# Shaping a nanobody against a Marinomonas antitoxin-domain protein

A tryptophan, set in a helix among charged and polar neighbours, is the most distinctive residue of this site. It belongs to the target, an antitoxin Xre/MbcA/ParS-like toxin-binding domain-containing protein from Marinomonas. All structures and binding effects here are computed predictions, with no experimental measurements behind them.

Target sequence: MSTKRKNHAEKCIDIHDIESNFDLVMNESKGSPVAVMKDGNPVFYCVPADTYAAILEAIEASEMRALNERVHQLGIELFGDEDKWKSWIKTPALALGGKLPESIMVTKEGINRVRDLLGQISHGVIV

Starting nanobody: EVQLVESGGGVVQPGGSLRLSCAASGFTFSFNVAYWYRQAAGIERELIASIMDTGFKEYVDSVKGRFTISRDNSENTMYLQMNSLRAEDTGLYYCTAIFYSSSSGDSGSDMYWGQGTLVTVSS

Predicted starting complex, target first:
């Protein structure tokens, strides 16, 4: 087992000193996490609530960017031309209830529906 | 100059068939997606069928199994085969297509419309 863990925070407190150092977390973190240390290793991070919300938002945004990028790449590959793909996302699709693909690509659910439609176009062409 | 011409409309009895044509002239008919729409009096234009240049086809539920969109091997004409026609199929039928125009840079704005062909299904 590794006996060393990387500390990802600029401020830290020993686990045994948490109660006496709580004001450090509240007043001096300035929105940064504080590492709780045990035997020289970080075992917890105390994360201010606003910072935690921002981290969750950043994770969601990163997931949206990755999904969006993947679907755009699939679309460009399917159509063979980026401009053809960009044109298609602005035109009605019956599989989307007549909606424009771009109009629903504003949520994970909408992007996934477009990805699934691209899969159908790619593999389900009957004629 | 791009020109789309619909034809093949007419008066038929319920259960009859019609074949609509959409011919492009002045150029080779090349499109990303082509569509058939219909419009009954006093109602919004309805998208009923589509065909992509890949051959992928889609239909609205009300016409699925009765209508078939296709294109000619010569690439200048698209068709809508309409079978088992019903009174509610009465309306003005339009074809349209999306052609990419690389010179403009605004690819989503180049929809071309025909003038429409009238289909009347009556006893």
């Amino acid at each position: 087992m590794s006996t060393k863990r990387k500390n990802h925070a600029e401020k830290c407190i020993d686990i045994h000193d948490i109660e006496s150092n709580f004001d450090l977390v509240m007043n001096e973190s300035k929105g940064s996490p504080v590492a709780v240390m045990k035997d020289g290793n970080p075992v917890f991070y105390c994360v201010p609530a606003d910072t935690y919300a921002a981290i969750l938002e950043a994770i969601e945004a990163s997931e949206m960017r990755a999904l969006n990028e993947r679907v755009h790449q699939l679309g460009i590959e399917l159509f063979g031309d980026e401009d053809k793909w960009k044109s298609w996302i602005k035109t009605p699709a019956l599989a989307l209830g007549g909606k424009l693909p771009e109009s629903i690509m504003v949520t994970k659910e909408g992007i996934n529906r477009v990805r699934d439609l691209l899969g159908q176009i790619s593999h389900g062409v009957i004629v | 100059e791009v020109q789309l011409v619909e034809s093949g409309g007419g008066v038929v009895q319920p259960g009859g068939s019609l074949r609509l044509s959409c011919a492009a002239s002045g150029f080779t008919f090349s499109f990303n997606v082509a569509y058939w729409y219909r419009q009954a009096a006093g109602i919004e234009r309805e998208l009923i069928a589509s065909i992509m240049d890949t051959g992928f086809k889609e239909y609205v539920d009300s016409v699925k199994g009765r209508f078939t969109i296709s294109r000619d091997n010569s690439e200048n004409t698209m068709y809508l085969q309409m079978n088992s026609l019903r009174a509610e199929d009465t309306g003005l039928y339009y074809c349209t297509a999306i052609f990419y125009s690389s010179s403009s840079g605004d690819s989503g704005s180049d929809m071309y419309w025909g003038q429409g062909t009238l289909v009347t299904v009556s006893s």

Numbering is sequential along each chain, without an antibody scheme. At the start, binder Met52 and Phe56 in CDR2 cover a largely hydrophobic patch around target Ile121. Binder Tyr35, Leu47, Glu58 and Ile98 meet the target loop from Thr91 to Ala95. Every substitution is in the binder, and each variant is compared with the working design, the best so far.

## Met34, Phe100 and Asn109

What happens with methionine in place of Ala34, phenylalanine in place of Tyr100 and asparagine in place of Ser109?

Prediction: The trio is expected to help and is carried forward. In CDR3, residue 100 shifts its faint contact from target Asp83 to Ser87, while Asn109 begins to graze target Ser87 and Lys90. Residue 34 in CDR1 still has no steady contact. No single substitution can take the credit.

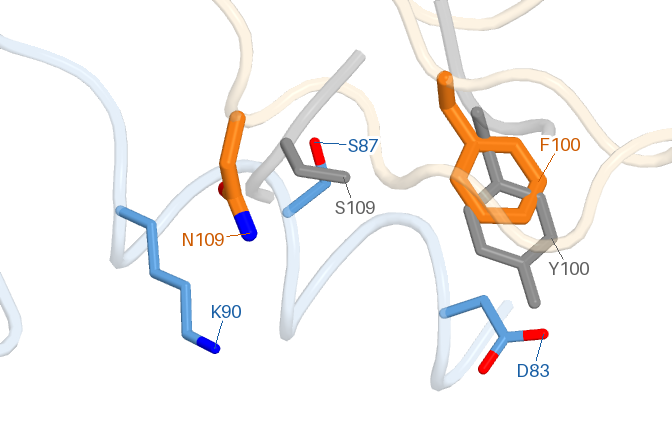
Phenylalanine in place of Tyr100 and asparagine in place of Ser109, with old side chains gray, new ones orange and target Asp83, Ser87 and Lys90 blue. Each close-up shows one of several predicted models, with close polar atoms joined by dashes; the text follows the consensus of the predictions, so the two can differ.

## Lys99 and Tyr106

How about lysine in place of Phe99 and tyrosine in place of Asp106?

Prediction: This pair is expected to help, and it joins the working design. Neither CDR3 position steadily touches the target, before or after, so the effect may come through loop shape. Binder Phe100 gains target Phe79, binder Met111 gains target Pro92, and the backbone of binder Ser101 hydrogen-bonds to target Ser87, although Phe56 loses target Val125.

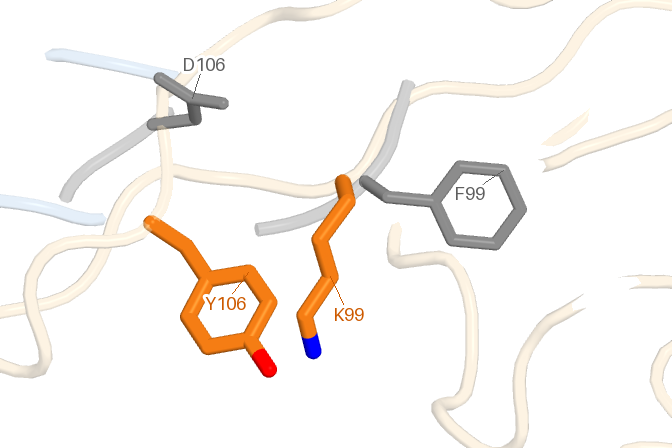
Lysine in place of Phe99 and tyrosine in place of Asp106, with the old binder overlaid on the new pose.

## Arg35, Gln54 and Ser109

What follows from arginine in place of Tyr35, glutamine in place of Thr54 and serine in place of Asn109?

Prediction: Together they are expected to hurt badly. Tyr35 in CDR1 had rested against target Thr91 and Pro92, hydrogen-bonding to the latter's backbone; Thr54 had met target Val125, and Asn109 target Ser87. The variant cannot be placed reliably, so the lost ring is only a suspect.

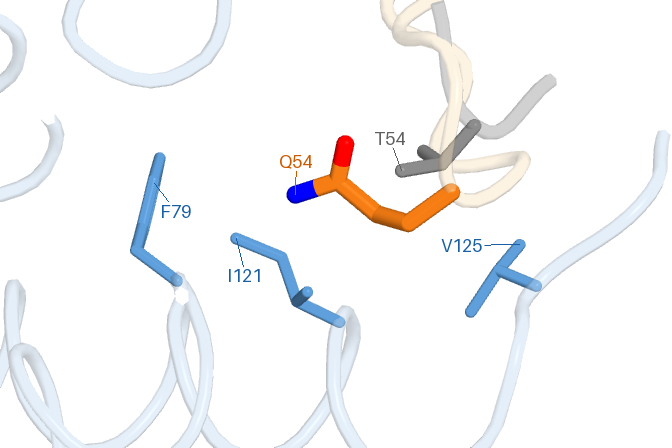
Glutamine in place of Thr54, with target Phe79, Ile121 and Val125.

## His50, Leu56 and Arg103

What of histidine in place of Ser50, leucine in place of Phe56 and arginine in place of Ser103?

Prediction: These are expected to hurt severely, and no dependable pose emerges. Phe56 had covered target Leu117, Gln120 and Ile121, while the serines only brushed target Leu94 and Asp83. Lost aromatic packing or added bulk could be responsible.

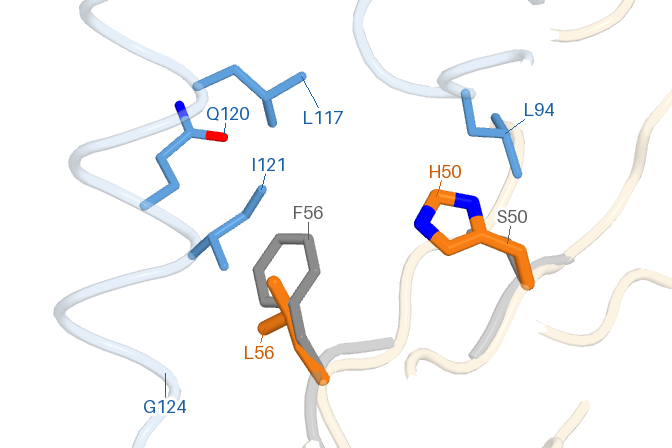
Histidine in place of Ser50 and leucine in place of Phe56, overlaid on the earlier pose with target Leu94, Leu117, Gln120, Ile121 and Gly124.

## His56 and Thr100

How does the design fare with histidine in place of Phe56 and threonine in place of Phe100?

Prediction: The change is expected to hurt greatly. His56 keeps only target Ile121. Phe100 had spanned target Phe79, Lys84, Ser87 and Trp88, whereas threonine meets only Ser87. Its new hydrogen bond there apparently cannot make up for two hydrophobic rings.

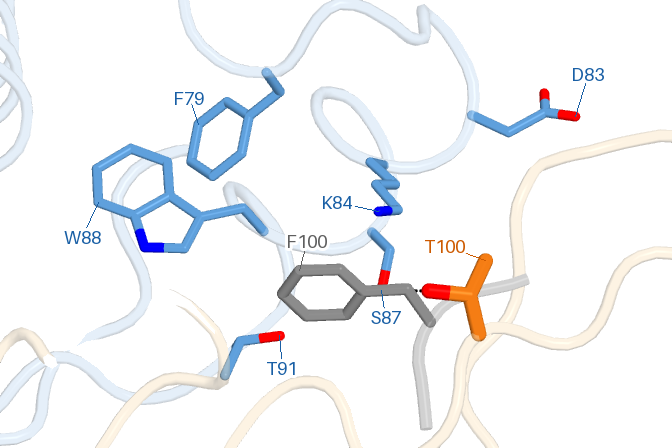
Threonine in place of Phe100, with target residues including Phe79, Lys84, Ser87 and Trp88.

## Thr50 and Asp102

Where do threonine in place of Ser50 and aspartate in place of Ser102 lead?

Prediction: Little difference is expected, so the working design stands. Residue 50 still skims target Leu94. Residue 102 trades a light touch on target Asp83 for packing against Lys84, but the opposite charges bring no evident net gain.

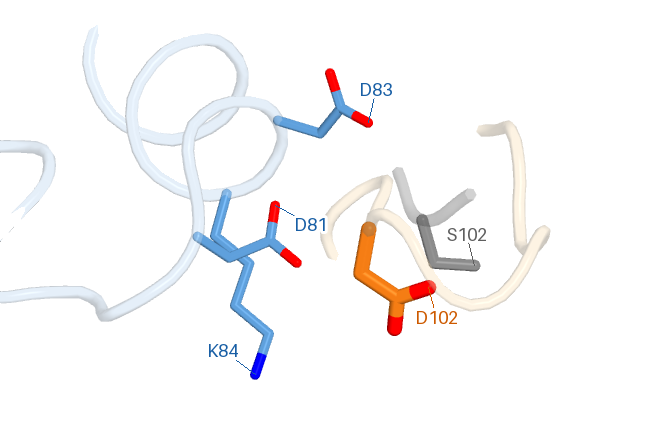
Aspartate in place of Ser102, with target Asp81, Asp83 and Lys84.

## Pro56 and Ala58

What would proline in place of Phe56 and alanine in place of Glu58 do?

Prediction: They are expected to hurt a great deal. Proline only grazes target Ile121, Val125 and Val127. Ala58 keeps target Leu94 and reaches Val127, but lacks glutamate's hydrogen bond to the Ala95 backbone. A new backbone hydrogen bond between binder Lys57 and target Val127 seems insufficient compensation.

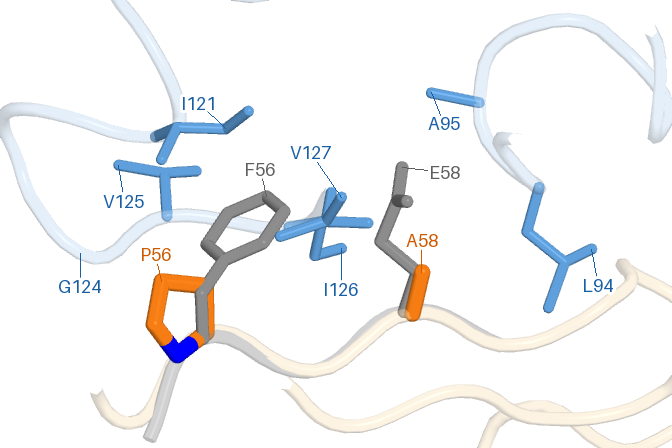
Proline in place of Phe56 and alanine in place of Glu58, with target residues including Leu94, Ala95, Ile121 and Val127.

## Tyr54

What does tyrosine in place of Thr54 bring?

Prediction: This substitution is expected to hurt. Threonine in CDR2 sat against target Val125; tyrosine merely brushes target Lys84, Val125 and Ile126, and binder Phe100 loses target Phe79. The smaller side chain probably fits better.

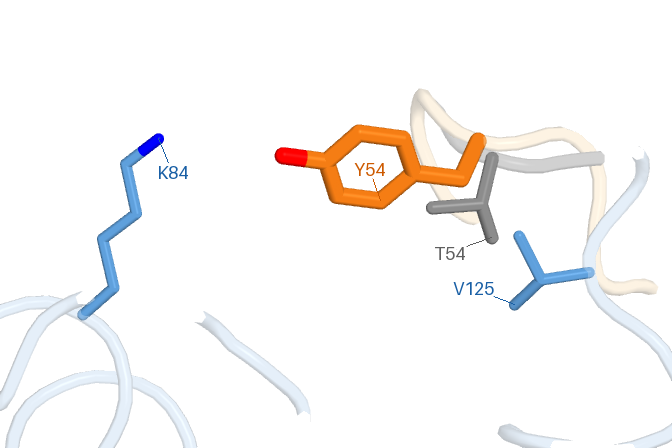
Tyrosine in place of Thr54, with target Lys84 and Val125.

## Tyr50 and Met56

And tyrosine in place of Ser50, with methionine in place of Phe56?

Prediction: The combination is expected to hurt sharply, and its pose is too uncertain to read. Tyrosine may crowd target Leu94, which serine hardly reached, or flexible methionine may poorly replace a flat ring against target Ile121.

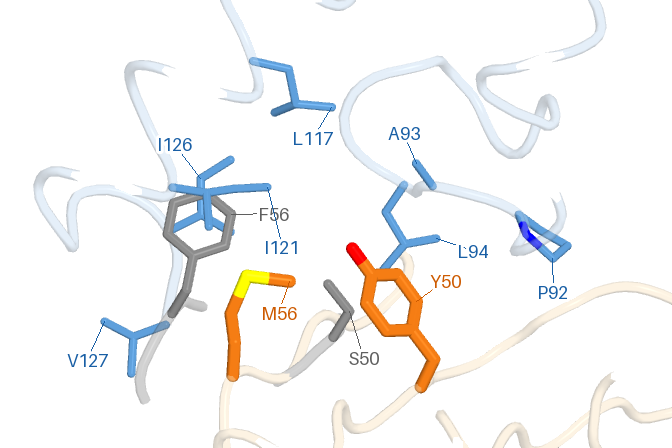
Tyrosine in place of Ser50 and methionine in place of Phe56, with target residues including Leu94, Leu117 and Ile121.

## Ile101

What should we expect from isoleucine in place of Ser101?

Prediction: Isoleucine is expected to help and enters the working design. The backbone hydrogen bond to target Ser87 persists, and binder Ser102 and Ser107 gain hydrogen bonds to target Asp83. Meanwhile, Phe100 loses target Phe79 and Met111 loses target Pro92. The branched side chain may favor a CDR3 shape that presents both serines.

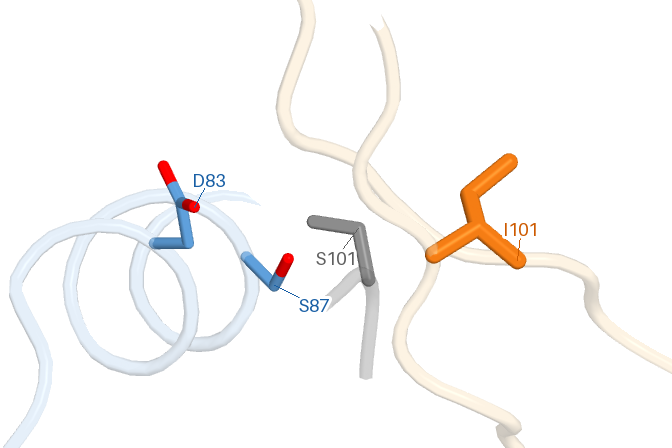
Isoleucine in place of Ser101, with target Asp83 and Ser87.

## Leu107

How does leucine in place of Ser107 compare?

Prediction: It is expected to hurt. Serine hydrogen-bonded to target Asp83 and lay against Lys86; leucine has no hydroxyl and makes no lasting contact. Binder Gly108 and Asn109 also lose hydrogen bonds, though Asn109 finds another with target Ser87.

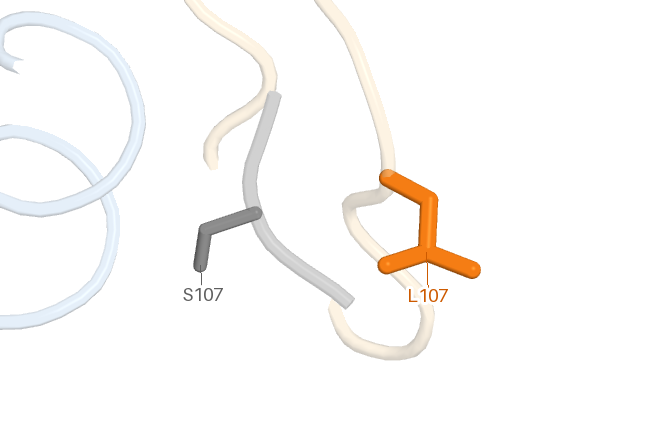
Leucine in place of Ser107, with the old binder overlaid on the new pose.

## Asn50, Leu56 and Asn100

What comes of asparagine in place of both Ser50 and Phe100, plus leucine in place of Phe56?

Prediction: This set is expected to hurt heavily. It removes the rings that lay against target Trp88 and Ile121, a plausible cause, but without a trustworthy pose the new contacts are unknown.

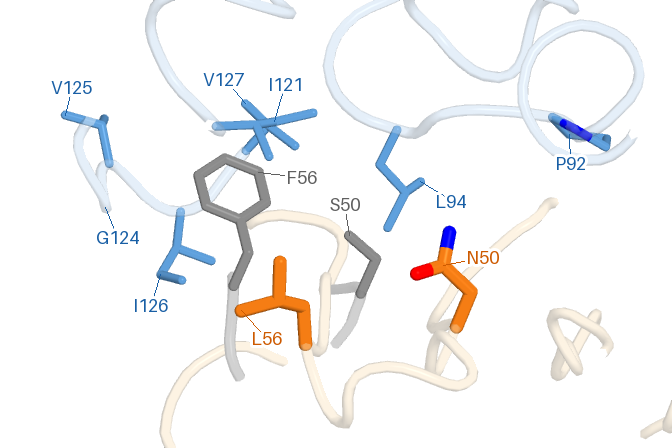
Asparagine in place of Ser50 and leucine in place of Phe56, with target residues including Pro92, Leu94 and Ile121.

## Tyr56

What is the effect of tyrosine in place of Phe56?

Prediction: It is expected neither to help nor to hurt, and phenylalanine stays. Tyrosine keeps target Gln120 and Ile121 while exchanging Leu117 for Gly124 and Val125, suggesting that either ring suits this patch.

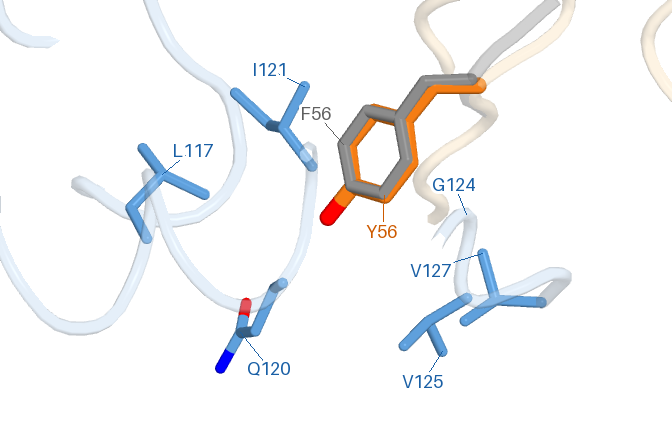
Tyrosine in place of Phe56, with target Leu117, Gln120, Ile121, Gly124, Val125 and Val127.

## Tyr54, Val55 and Val56

What if we put tyrosine in place of Thr54 and valine in place of both Gly55 and Phe56?

Prediction: These CDR2 substitutions are expected to hurt. Residue 54 loses its slight touch on target Val125, residue 55 still lacks steady contact, and Val56 scarcely reaches target Ile121. Closer packing of binder Ser50 against target Leu94 apparently cannot offset this.

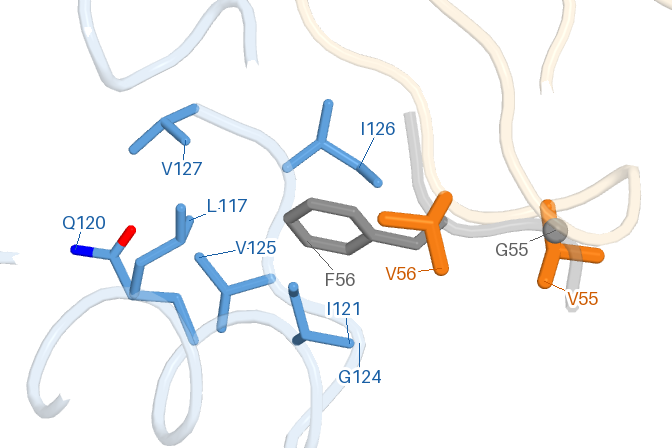
Valine in place of Gly55 and Phe56, with target residues including Leu117, Gln120, Ile121 and Val125.

## Asn101

How does asparagine in place of Ile101 turn out?

Prediction: Asparagine is expected to hurt. The backbone bond to target Ser87 survives, but binder Ser102 and Ser107 lose their hydrogen bonds to target Asp83. Those were also absent with serine at 101, supporting the inference that isoleucine organizes the loop.

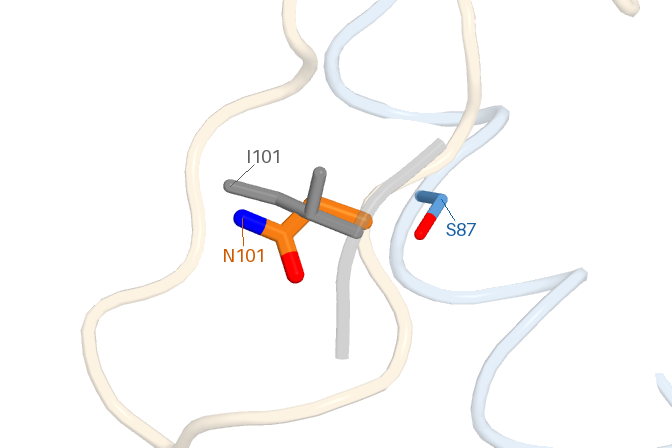
Asparagine in place of Ile101, with target Ser87.

## What this target wants

The best design carries Met34, Lys99, Phe100, Ile101, Tyr106 and Asn109. It is predicted to bind far better than the start, with moderate confidence in the modelled interface.

Final sequence: EVQLVESGGGVVQPGGSLRLSCAASGFTFSFNVMYWYRQAAGIERELIASIMDTGFKEYVDSVKGRFTISRDNSENTMYLQMNSLRAEDTGLYYCTAIKFISSSGYSGNDMYWGQGTLVTVSS

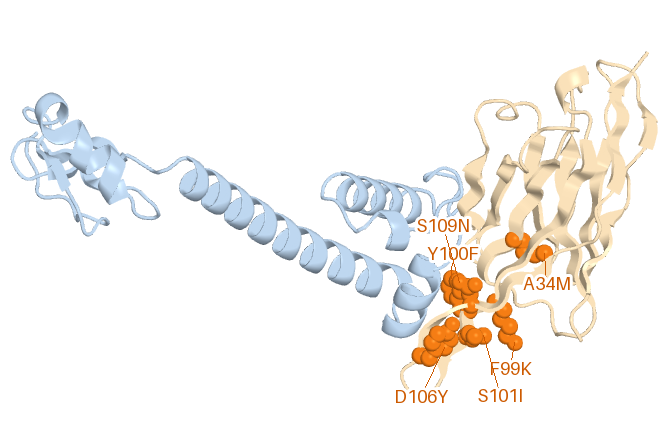
The final complex, with the target pale blue, the binder pale orange and side chains that differ from the start as orange spheres.

The predictions favor phenylalanine or tyrosine at binder position 56, beside Met52, against target Ile121. They also appear to favor phenylalanine at 100 against target Trp88, and Tyr35 and Glu58 hydrogen-bonding to the target loop's backbone, although none of these three is changed alone. In CDR3, they favor isoleucine at 101 and serine at 107, which joins the more tolerant position 102 in engaging target Asp83.

They disfavor tyrosine at binder position 54, asparagine at 101 and leucine at 107. Every variant with neither phenylalanine nor tyrosine at 56 fares worse, always alongside other substitutions. Histidine, tyrosine and asparagine at 50 appear only in such variants, so serine or threonine is the cautious choice there.